# Mutating a nanobody against an ABM domain-containing protein

The target is an ABM domain-containing protein from Alphaproteobacteria.

Target sequence: MEASNVVRFRVKAGHEDEFIRLHEDARTEEWPGLRSAYLVRTGERTFCFVGEWDSMEALASGRPAMIAELDRFRGILEDLGGGLGVTDPVSGEIVLRLRSRAGQDMRAMA

Starting nanobody, numbered sequentially rather than by an antibody scheme: QVQLVESGGGLVQPGRSLRLSCAASGYNISRVLTAWYRQAPGKQRELVASILPDGSTYYADSVKGRFTISRDNGKNTVYLQMNSLKPEDTAVYYCNVEGIDYWGQGTQVTVSS

This is the structural model for those sequences.
């Protein structure tokens, strides 16, 4: 069963473009089992990483690489408060994949 | 500050058992993915077993049927019961908790005759 993780961040003021660039420079195509990933801007200095993985096992196996990537930009993150530190993660199985026009259009490429 | 403490490693003969513990303080581990990893000399850190917030578990193929991950939420502790140990299980074992995002010192497991 496929899986997803979502990680919320708050970036120190003035480092927003650097944060995006550091993600762009990451070699995430080398992470086994990562199906897709996005960096979503959710506010002035707030972002979400969204990853889709082949399975929860693939996601868990990818954590060493994700932590190594976090180490590259940990210094430009703010503490989120409430005991969270600099990241606020959730992970789980994709229990339902909803229909979309993008999924239908993939057949037209054959 | 949040701390993770791995313990329970040691030197054992093949076929024997060990139970590893990972105690956390300052962070509730029951709400996040928690896992055991291991790293042998010269190799990359690899997943051994994981436990999800809903209690579901995954094991690496090399340990299936021999190792069991469990969590005691009251003690904020994750365990790895390792049975039928083999020389190839020799490694430093680390626990890791989603949201803490750093590695502890780990606990050494050595399986040799």
């Amino acid at each position: 069963m496929e899986a997803s993780n979502v990680v919320r961040f708050r970036v120190k003021a003035g480092h927003e473009d650097e944060f995006i660039r550091l993600h762009e420079d990451a070699r995430t195509e080398e992470w086994p089992g990562l199906r897709s990933a996005y960096l979503v801007r959710t506010g002035e200095r707030t972002f979400c990483f969204v990853g889709e993985w082949d399975s929860m096992e693939a996601l868990a196996s990818g954590r060493p690489a994700m932590i190594a990537e976090l180490d590259r930009f940990r210094g430009i993150l703010e503490d989120l408060g409430g005991g969270l530190g600099v990241t606020d993660p959730v992970s789980g199985e994709i229990v339902l994949r909803l229909r979309s026009r993008a999924g239908q259009d993939m057949r037209a490429m054959a | 500050q949040v701390q993770l403490v791995e313990s329970g490693g040691g030197l054992v003969q093949p076929g024997r058992s060990l139970r590893l513990s990972c105690a956390a303080s300052g962070y509730n581990i029951s709400r996040v993915l928690t896992a055991w990893y291991r790293q042998a000399p010269g190799k990359q850190r690899e997943l051994v077993a994981s436990i999800l917030p809903d209690g579901s578990t995954y094991y690496a193929d090399s340990v299936k049927g021999r190792f069991t991950i469990s969590r005691d939420n009251g003690k904020n502790t994750v365990y790895l019961q390792m049975n039928s140990l083999k020389p190839e299980d020799t490694a430093v074992y680390y626990c890791n908790v989603e949201g803490i995002d750093y590695w502890g010192q780990g606990t050494q497991v050595t399986v040799s005759s």

All structures and effects described here come from computer predictions, not from measurements.

## Mutant 1

What does L33E + L52V + Y58H do to the starting design?

Result: It is predicted to weaken binding, so the start remains the working design. In CDR1, Glu33 meets target Met56, whereas leucine lay against target Ala60. In CDR2, the shorter Val52 hardly reaches Met56, while His58 keeps tyrosine's contact with target Glu57. Binder Asn96 and Asp101 also lose their bonds to target Arg63. A charge may suit this nonpolar patch poorly.

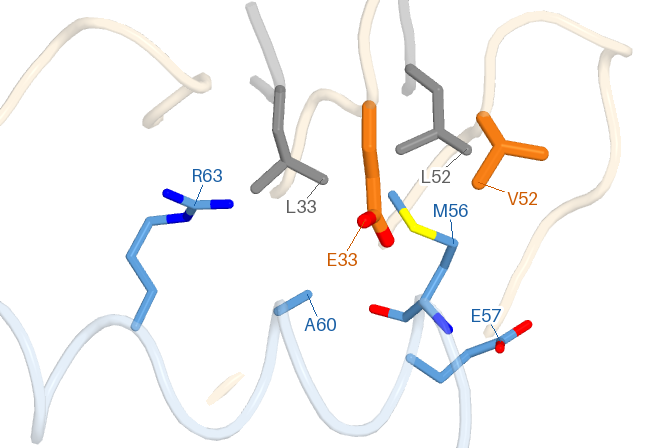
L33E and L52V near target Met56, Glu57, Ala60 and Arg63, with old side chains gray, new ones orange and target residues blue. The close-ups each come from a single predicted structure, whose polar contacts are dashed; a bond that most other predictions lack is treated as absent in the text.

## Mutant 2

How does L52R + G99S + D101W compare with the working design?

Result: Predicted binding weakens sharply, and the mutant is dropped. Asp101 in CDR3 had a salt bridge to target Arg63 and hydrogen bonds to target Thr87 and Arg74. Tryptophan is bulky and cannot form that bridge, while Arg52 puts a charge where leucine met target Met56. Gly99 made only glancing contacts. No reliable pose emerges, leaving the cause uncertain.

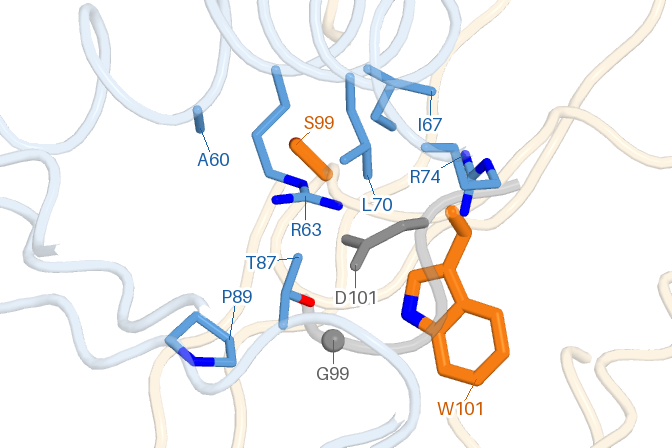
D101W and G99S laid onto the earlier pose, near target Arg63, Leu70, Arg74 and Thr87.

## Mutant 3

What follows from Y58F + N96M + D101N?

Result: This mutant is predicted to weaken binding greatly and is discarded. Binder Phe58 shifts from target Glu57 to Met56. In CDR3, Met96 touches target Arg63 without asparagine's hydrogen bond. Asn101 keeps aspartate's hydrogen bonds but loses the Arg63 salt bridge. Binder Glu98 gains one instead, apparently without making up the loss.

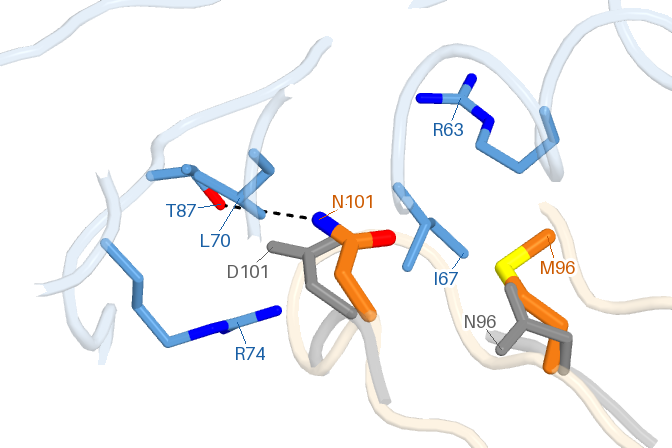
D101N and N96M near target Arg63, Ile67, Leu70, Arg74 and Thr87.

## Mutant 4

How does S50H + Y58H + D101Y fare?

Result: Binding is predicted to become much weaker, so the working design stands. In CDR2, His50 reaches target Glu57 and Ala60, which serine only grazed, and His58 stays against Glu57. Binder Tyr101 adds packing on target Ile67 and Pro89, but trades the Arg63 salt bridge for a hydrogen bond and loses Thr87. Extra packing may be a poor substitute for charge here.

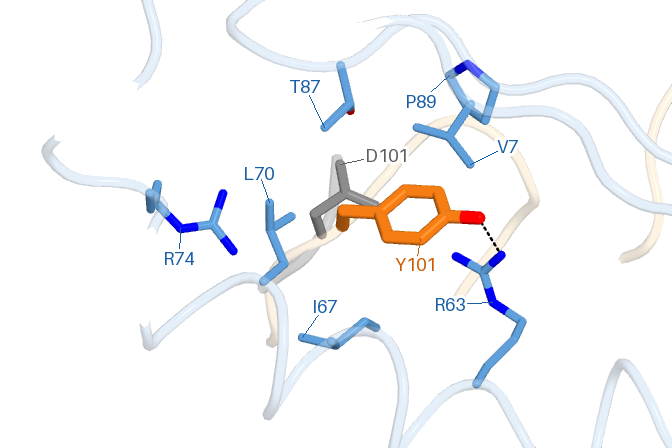
D101Y among target Arg63, Ile67, Leu70, Arg74, Thr87 and Pro89.

## Mutant 5

What is the effect of Y27Q + L52N + Y58W?

Result: The combination is predicted to strengthen binding and becomes the working design. Gln27 in CDR1, like tyrosine, only brushes target Gly83. In CDR2, Asn52 keeps the contact with target Met56, now joined by Pro53, and Trp58 rests on target Glu57. Its broader ring may cover the helix better, though no mutation is tested alone. The gain comes despite binder Asp54 nearing the like-charged target Glu93.

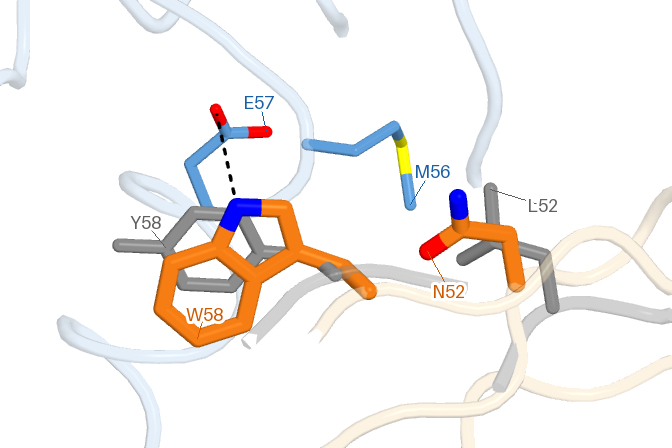
Y58W and L52N beside target Met56 and Glu57.

## Mutant 6

What happens with L33V + S50K + D101V?

Result: A large weakening of binding is predicted, and none is kept. Binder Leu33 touched target Met56, Ala60 and Arg63; valine retains only Met56, adding a backbone hydrogen bond to Ser91. Binder Lys50 reaches target Met56 and Glu57 without a salt bridge. Nonpolar Val101 gives up the bonds to target Arg63 and Thr87, plausibly a costly loss.

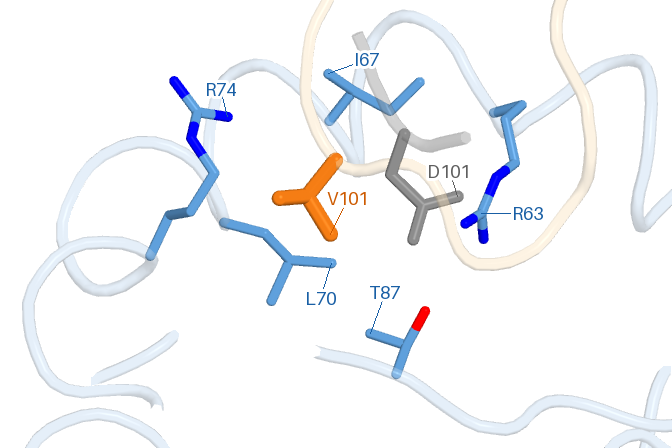
D101V near target Arg63, Leu70, Arg74 and Thr87.

## Mutant 7

How does G99A + I100L + Y102F, all in CDR3, affect binding?

Result: It is predicted to weaken binding substantially and is set aside. The nanobody adopts a different pose. Ala99 gains a backbone hydrogen bond to target Thr87, and Leu100 packs against target Arg63 and Ile67, where the old residues made little contact. Phe102 lacks the hydroxyl of tyrosine, which hydrogen-bonded to target Arg74, and lies against Arg63 instead. Even conservative mutations can apparently reposition this loop.

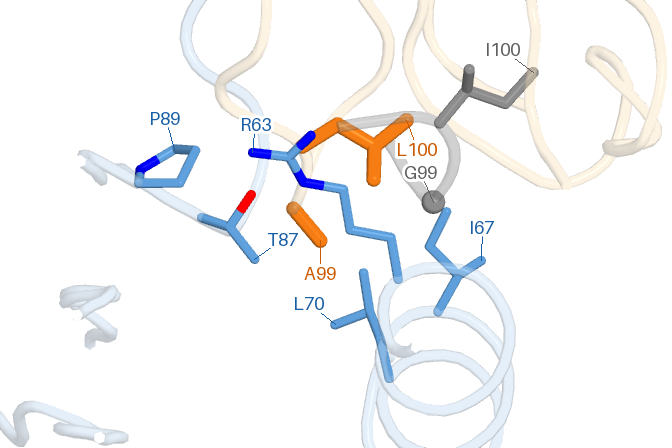
G99A and I100L near target Arg63, Ile67 and Thr87, with the old binder laid onto the new pose.

## Mutant 8

What comes of L33I + E98D + D101S?

Result: Predicted binding is far weaker, leaving the working design unchanged. Binder Ile33 keeps target Met56 but exchanges Ala60 and Arg63 for Leu59 and Ser91. The shorter Asp98 in CDR3 loses target Pro89, keeps Ser91 and forms a salt bridge with Arg63. Ser101 loses that bridge and the bond to target Thr87. As in mutant 3, a bridge from position 98 does not seem to replace Asp101.

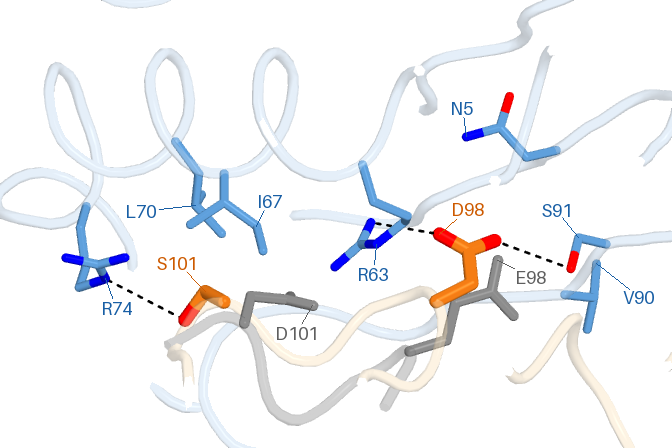
D101S and E98D near target Arg63, Leu70, Arg74 and Ser91.

## Mutant 9

How does the working design respond to L33P + P53R + N96V?

Result: These mutations are predicted to weaken binding and are not retained. Binder Pro33 loses leucine's packing on the target helix, and Arg53 finds no stable partner where proline touched target Met56. Val96 contacts target Arg63 and Ile67, but its side chain cannot hydrogen-bond. Binder Asp101 also loses its Arg63 salt bridge as Glu98 gains one. Both lost packing and lost polar contacts probably contribute.

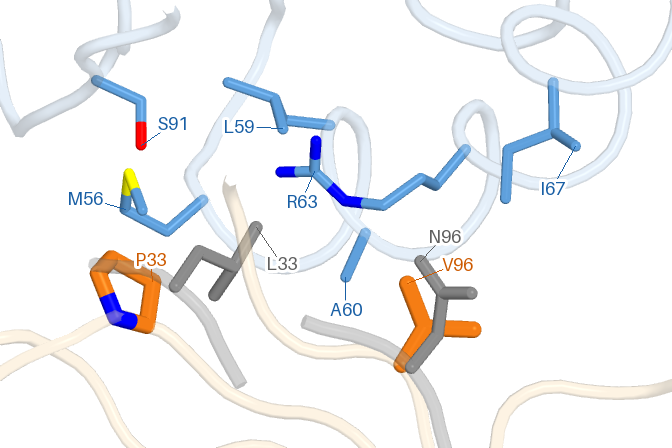
L33P and N96V near target Met56, Ala60, Arg63, Ile67 and Ser91.

## Mutant 10

What does N96R + G99P + Y102V do in CDR3?

Result: It is predicted to weaken binding severely and is abandoned. With no dependable pose, the explanation is tentative. Arg96 puts a positive charge where asparagine hydrogen-bonded to target Arg63, Pro99 restricts a backbone that glycine left flexible, and Val102 cannot reproduce tyrosine's hydrogen bond to target Arg74.

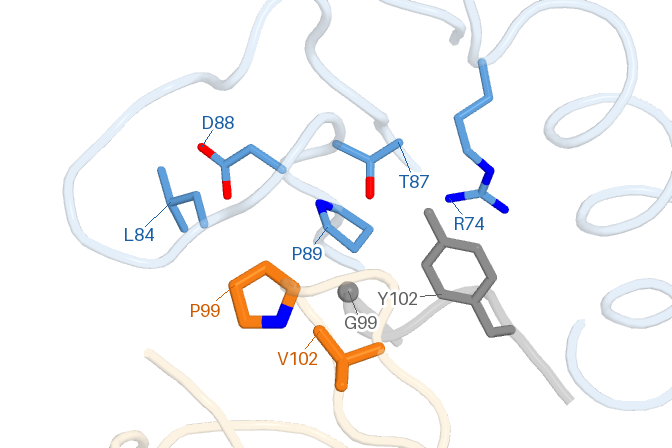
G99P and Y102V near target Arg74, Leu84, Thr87 and Pro89.

## Mutant 11

Where does Q27Y + E98P + D101N leave binding?

Result: Much weaker binding is predicted, so the working design stays. Tyr27 restores an original residue at the edge of the interface. Pro98 removes the side chain that hydrogen-bonded to target Ser91, and Asn101 removes the charge paired with target Arg63. The complex cannot be modelled with confidence, but losing both CDR3 acids is a likely cause.

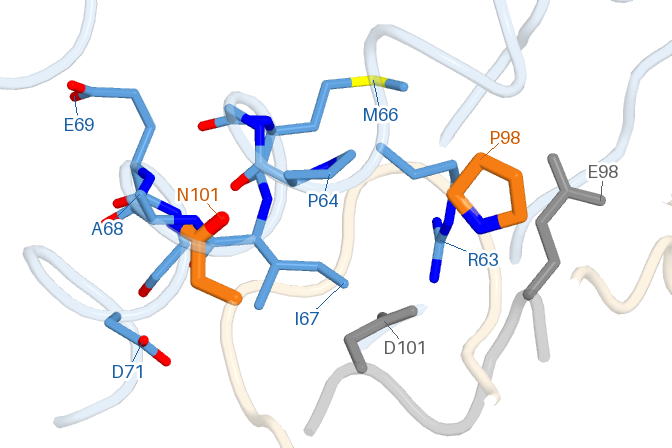
D101N and E98P laid onto the earlier pose, near target Arg63, Ile67 and Leu70.

## Mutant 12

What is the outcome of S50Y + P53V + G99F?

Result: Binding is predicted to strengthen, and this mutant becomes the working design. Binder Ser50 scarcely reached target Ala60, whereas tyrosine spans Met56, Glu57 and Ala60. Val53 loses proline's Met56 contact, Leu33 withdraws from the helix, and Phe99 only skims the target. Binder Glu98 gains a backbone hydrogen bond to target Arg63 and packing on Val90. The Tyr50 ring may explain the gain, but its effect is not isolated.

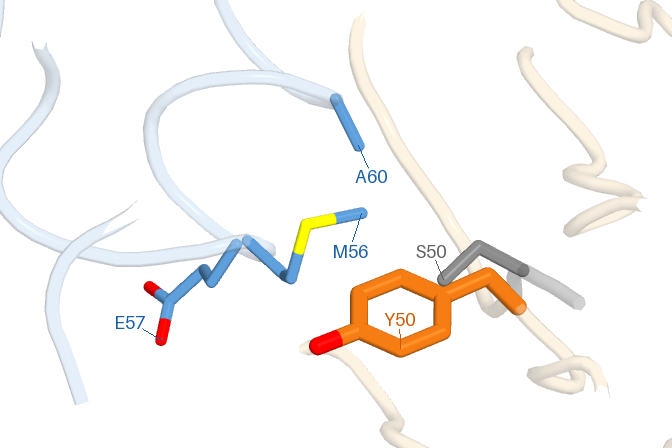
S50Y beside target Met56, Glu57 and Ala60.

## Mutant 13

How does L33I + N52R + N96F perform?

Result: The prediction is for greatly weakened binding, and the mutant is dropped. Binder Ile33 gains packing on target Met56, and Arg52 forms a salt bridge with target Glu93, which asparagine only approached. However, Phe96 replaces the hydrogen bond to target Arg63 with packing, and binder Val97 loses its backbone bond to that arginine. Polar contacts around Arg63 seem to outweigh the new bridge.

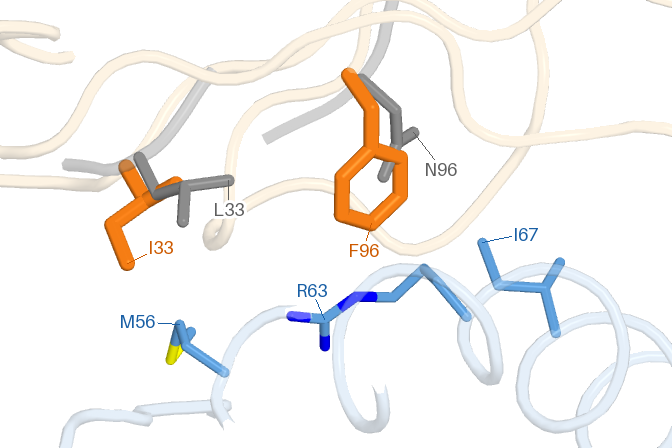
N96F and L33I near target Met56, Arg63 and Ile67.

## Mutant 14

What results from Y50R + N96L + E98I?

Result: Together they are predicted to weaken binding drastically, and none is carried forward. Arg50 removes the ring covering target Met56, Glu57 and Ala60. Leu96 and Ile98 lack the polar groups that bonded to target Arg63 and Ser91. No trustworthy pose is found, so any of these losses could be responsible.

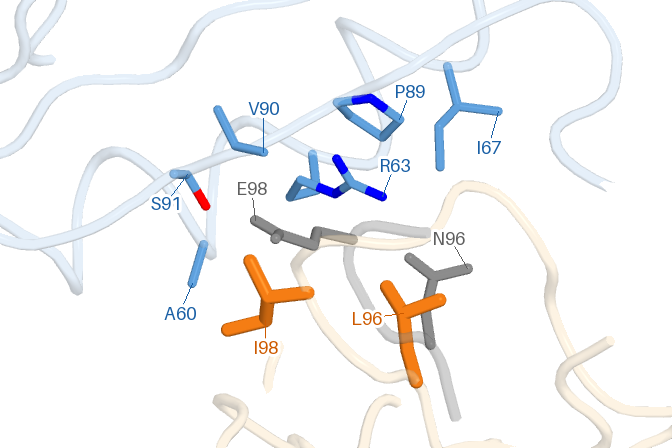
E98I and N96L near target Arg63, Ile67, Val90 and Ser91.

## Mutant 15

What does Y50S + V53G + W58Y change in CDR2?

Result: It is predicted to weaken binding considerably and is discarded. Ser50 gives up most of tyrosine's reach across the target helix, although binder Leu33 returns to target Met56 and Ala60. Tyr58 touches target Glu57 without the hydrogen bond tryptophan now makes. Neither valine nor glycine at binder position 53 holds a lasting contact. This suggests that one or both large rings matter.

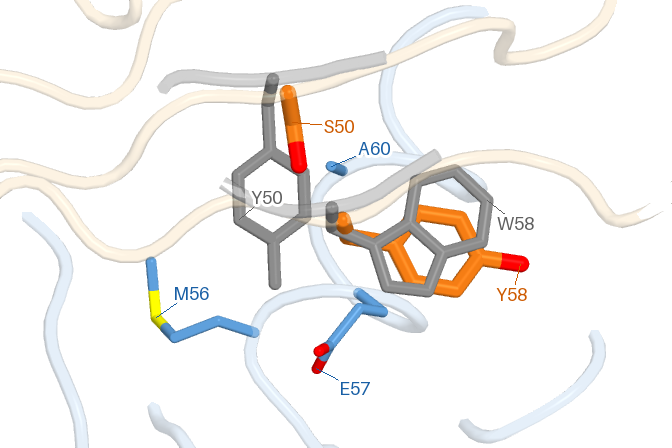
Y50S and W58Y beside target Met56, Glu57 and Ala60.

## Mutant 16

How does W58Y + F99E + Y102L compare?

Result: Predicted binding weakens steeply, so the working design is kept. Binder Tyr58 preserves both the packing and the hydrogen bond with target Glu57. Glu99, like phenylalanine, hardly touches the target, and Leu102 gains packing on target Arg74. These contacts do not explain the drop. The effect may be indirect, since binder Val97 and Glu98 lose their backbone bonds to target Arg63.

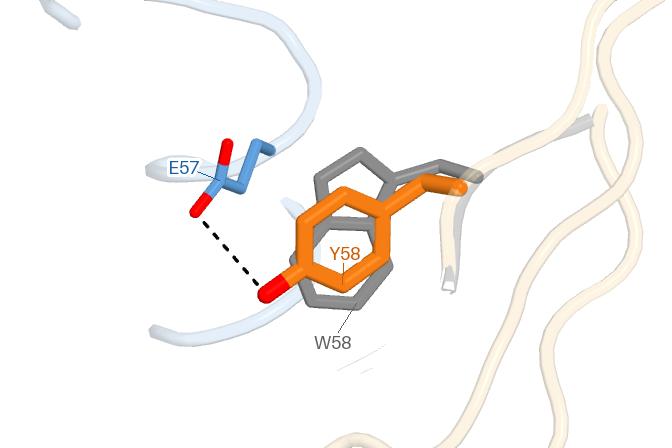
W58Y beside target Glu57.

## Mutant 17

What is expected of N96S + V97F + E98L in CDR3?

Result: This mutant is predicted to weaken binding and is not adopted. Ser96 preserves the hydrogen bond to target Arg63, but Phe97 loses valine's backbone bond to it. Leu98 packs against target Met56, Leu59 and Ala60, while giving up glutamate's hydrogen bonds to Ser91. Binder Asp101 also loses a salt bridge with target Arg74. The added nonpolar contact apparently fails to compensate.

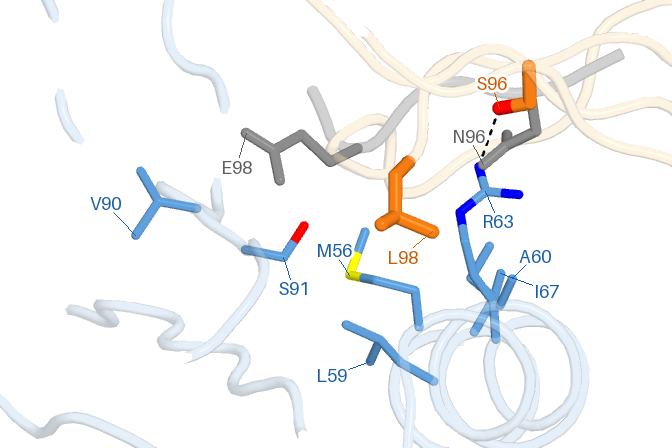
E98L and N96S near target Met56, Leu59, Ala60, Arg63 and Ser91.

## What the predictions favor

The best design overall is mutant 12, which carries Y27Q + S50Y + L52N + P53V + Y58W + G99F. It is predicted to bind more strongly than the start, with a confidently modelled interface.

Final sequence: QVQLVESGGGLVQPGRSLRLSCAASGQNISRVLTAWYRQAPGKQRELVAYINVDGSTWYADSVKGRFTISRDNGKNTVYLQMNSLKPEDTAVYYCNVEFIDYWGQGTQVTVSS

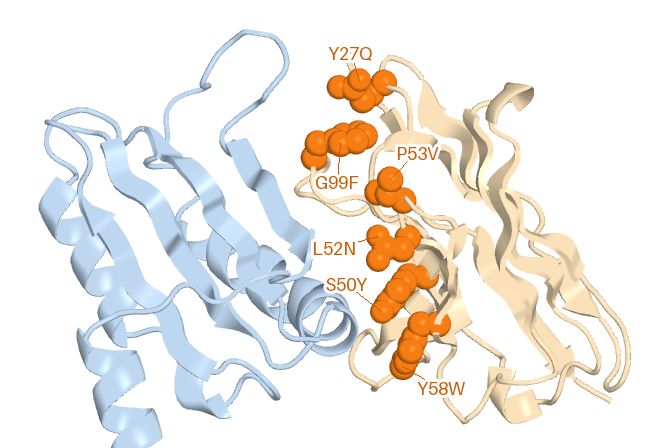
The final complex, with the target pale blue, the binder pale orange and side chains that differ from the start as orange spheres.

The predictions favor large aromatic side chains in CDR2, with Tyr50 covering target Met56, Glu57 and Ala60, and Trp58 packing and hydrogen-bonding with Glu57. Unchanged framework residues extend the contact: Tyr37, Arg45, Leu47 and Trp103 together cover target Ala60, Ser61, Pro64 and Ile67.

In CDR3, they favor polar groups. Target Arg63 bonds with the nanobody's Asn96 and the backbones of Val97, Glu98 and Ile100. Binder Glu98 also hydrogen-bonds to target Ser91. Binder Asp101 bonds to target Thr87 and pairs with a target arginine, Arg63 at the start and Arg74 at the end.

Every mutant replacing the nanobody's Leu33, Asn96, Glu98, Asp101 or Tyr102 has weaker predicted binding, although each carries other mutations too. The predictions therefore favor keeping these residues, and they argue against prolines in CDR3 or trading that loop's hydrogen bonds and acidic groups for more nonpolar packing.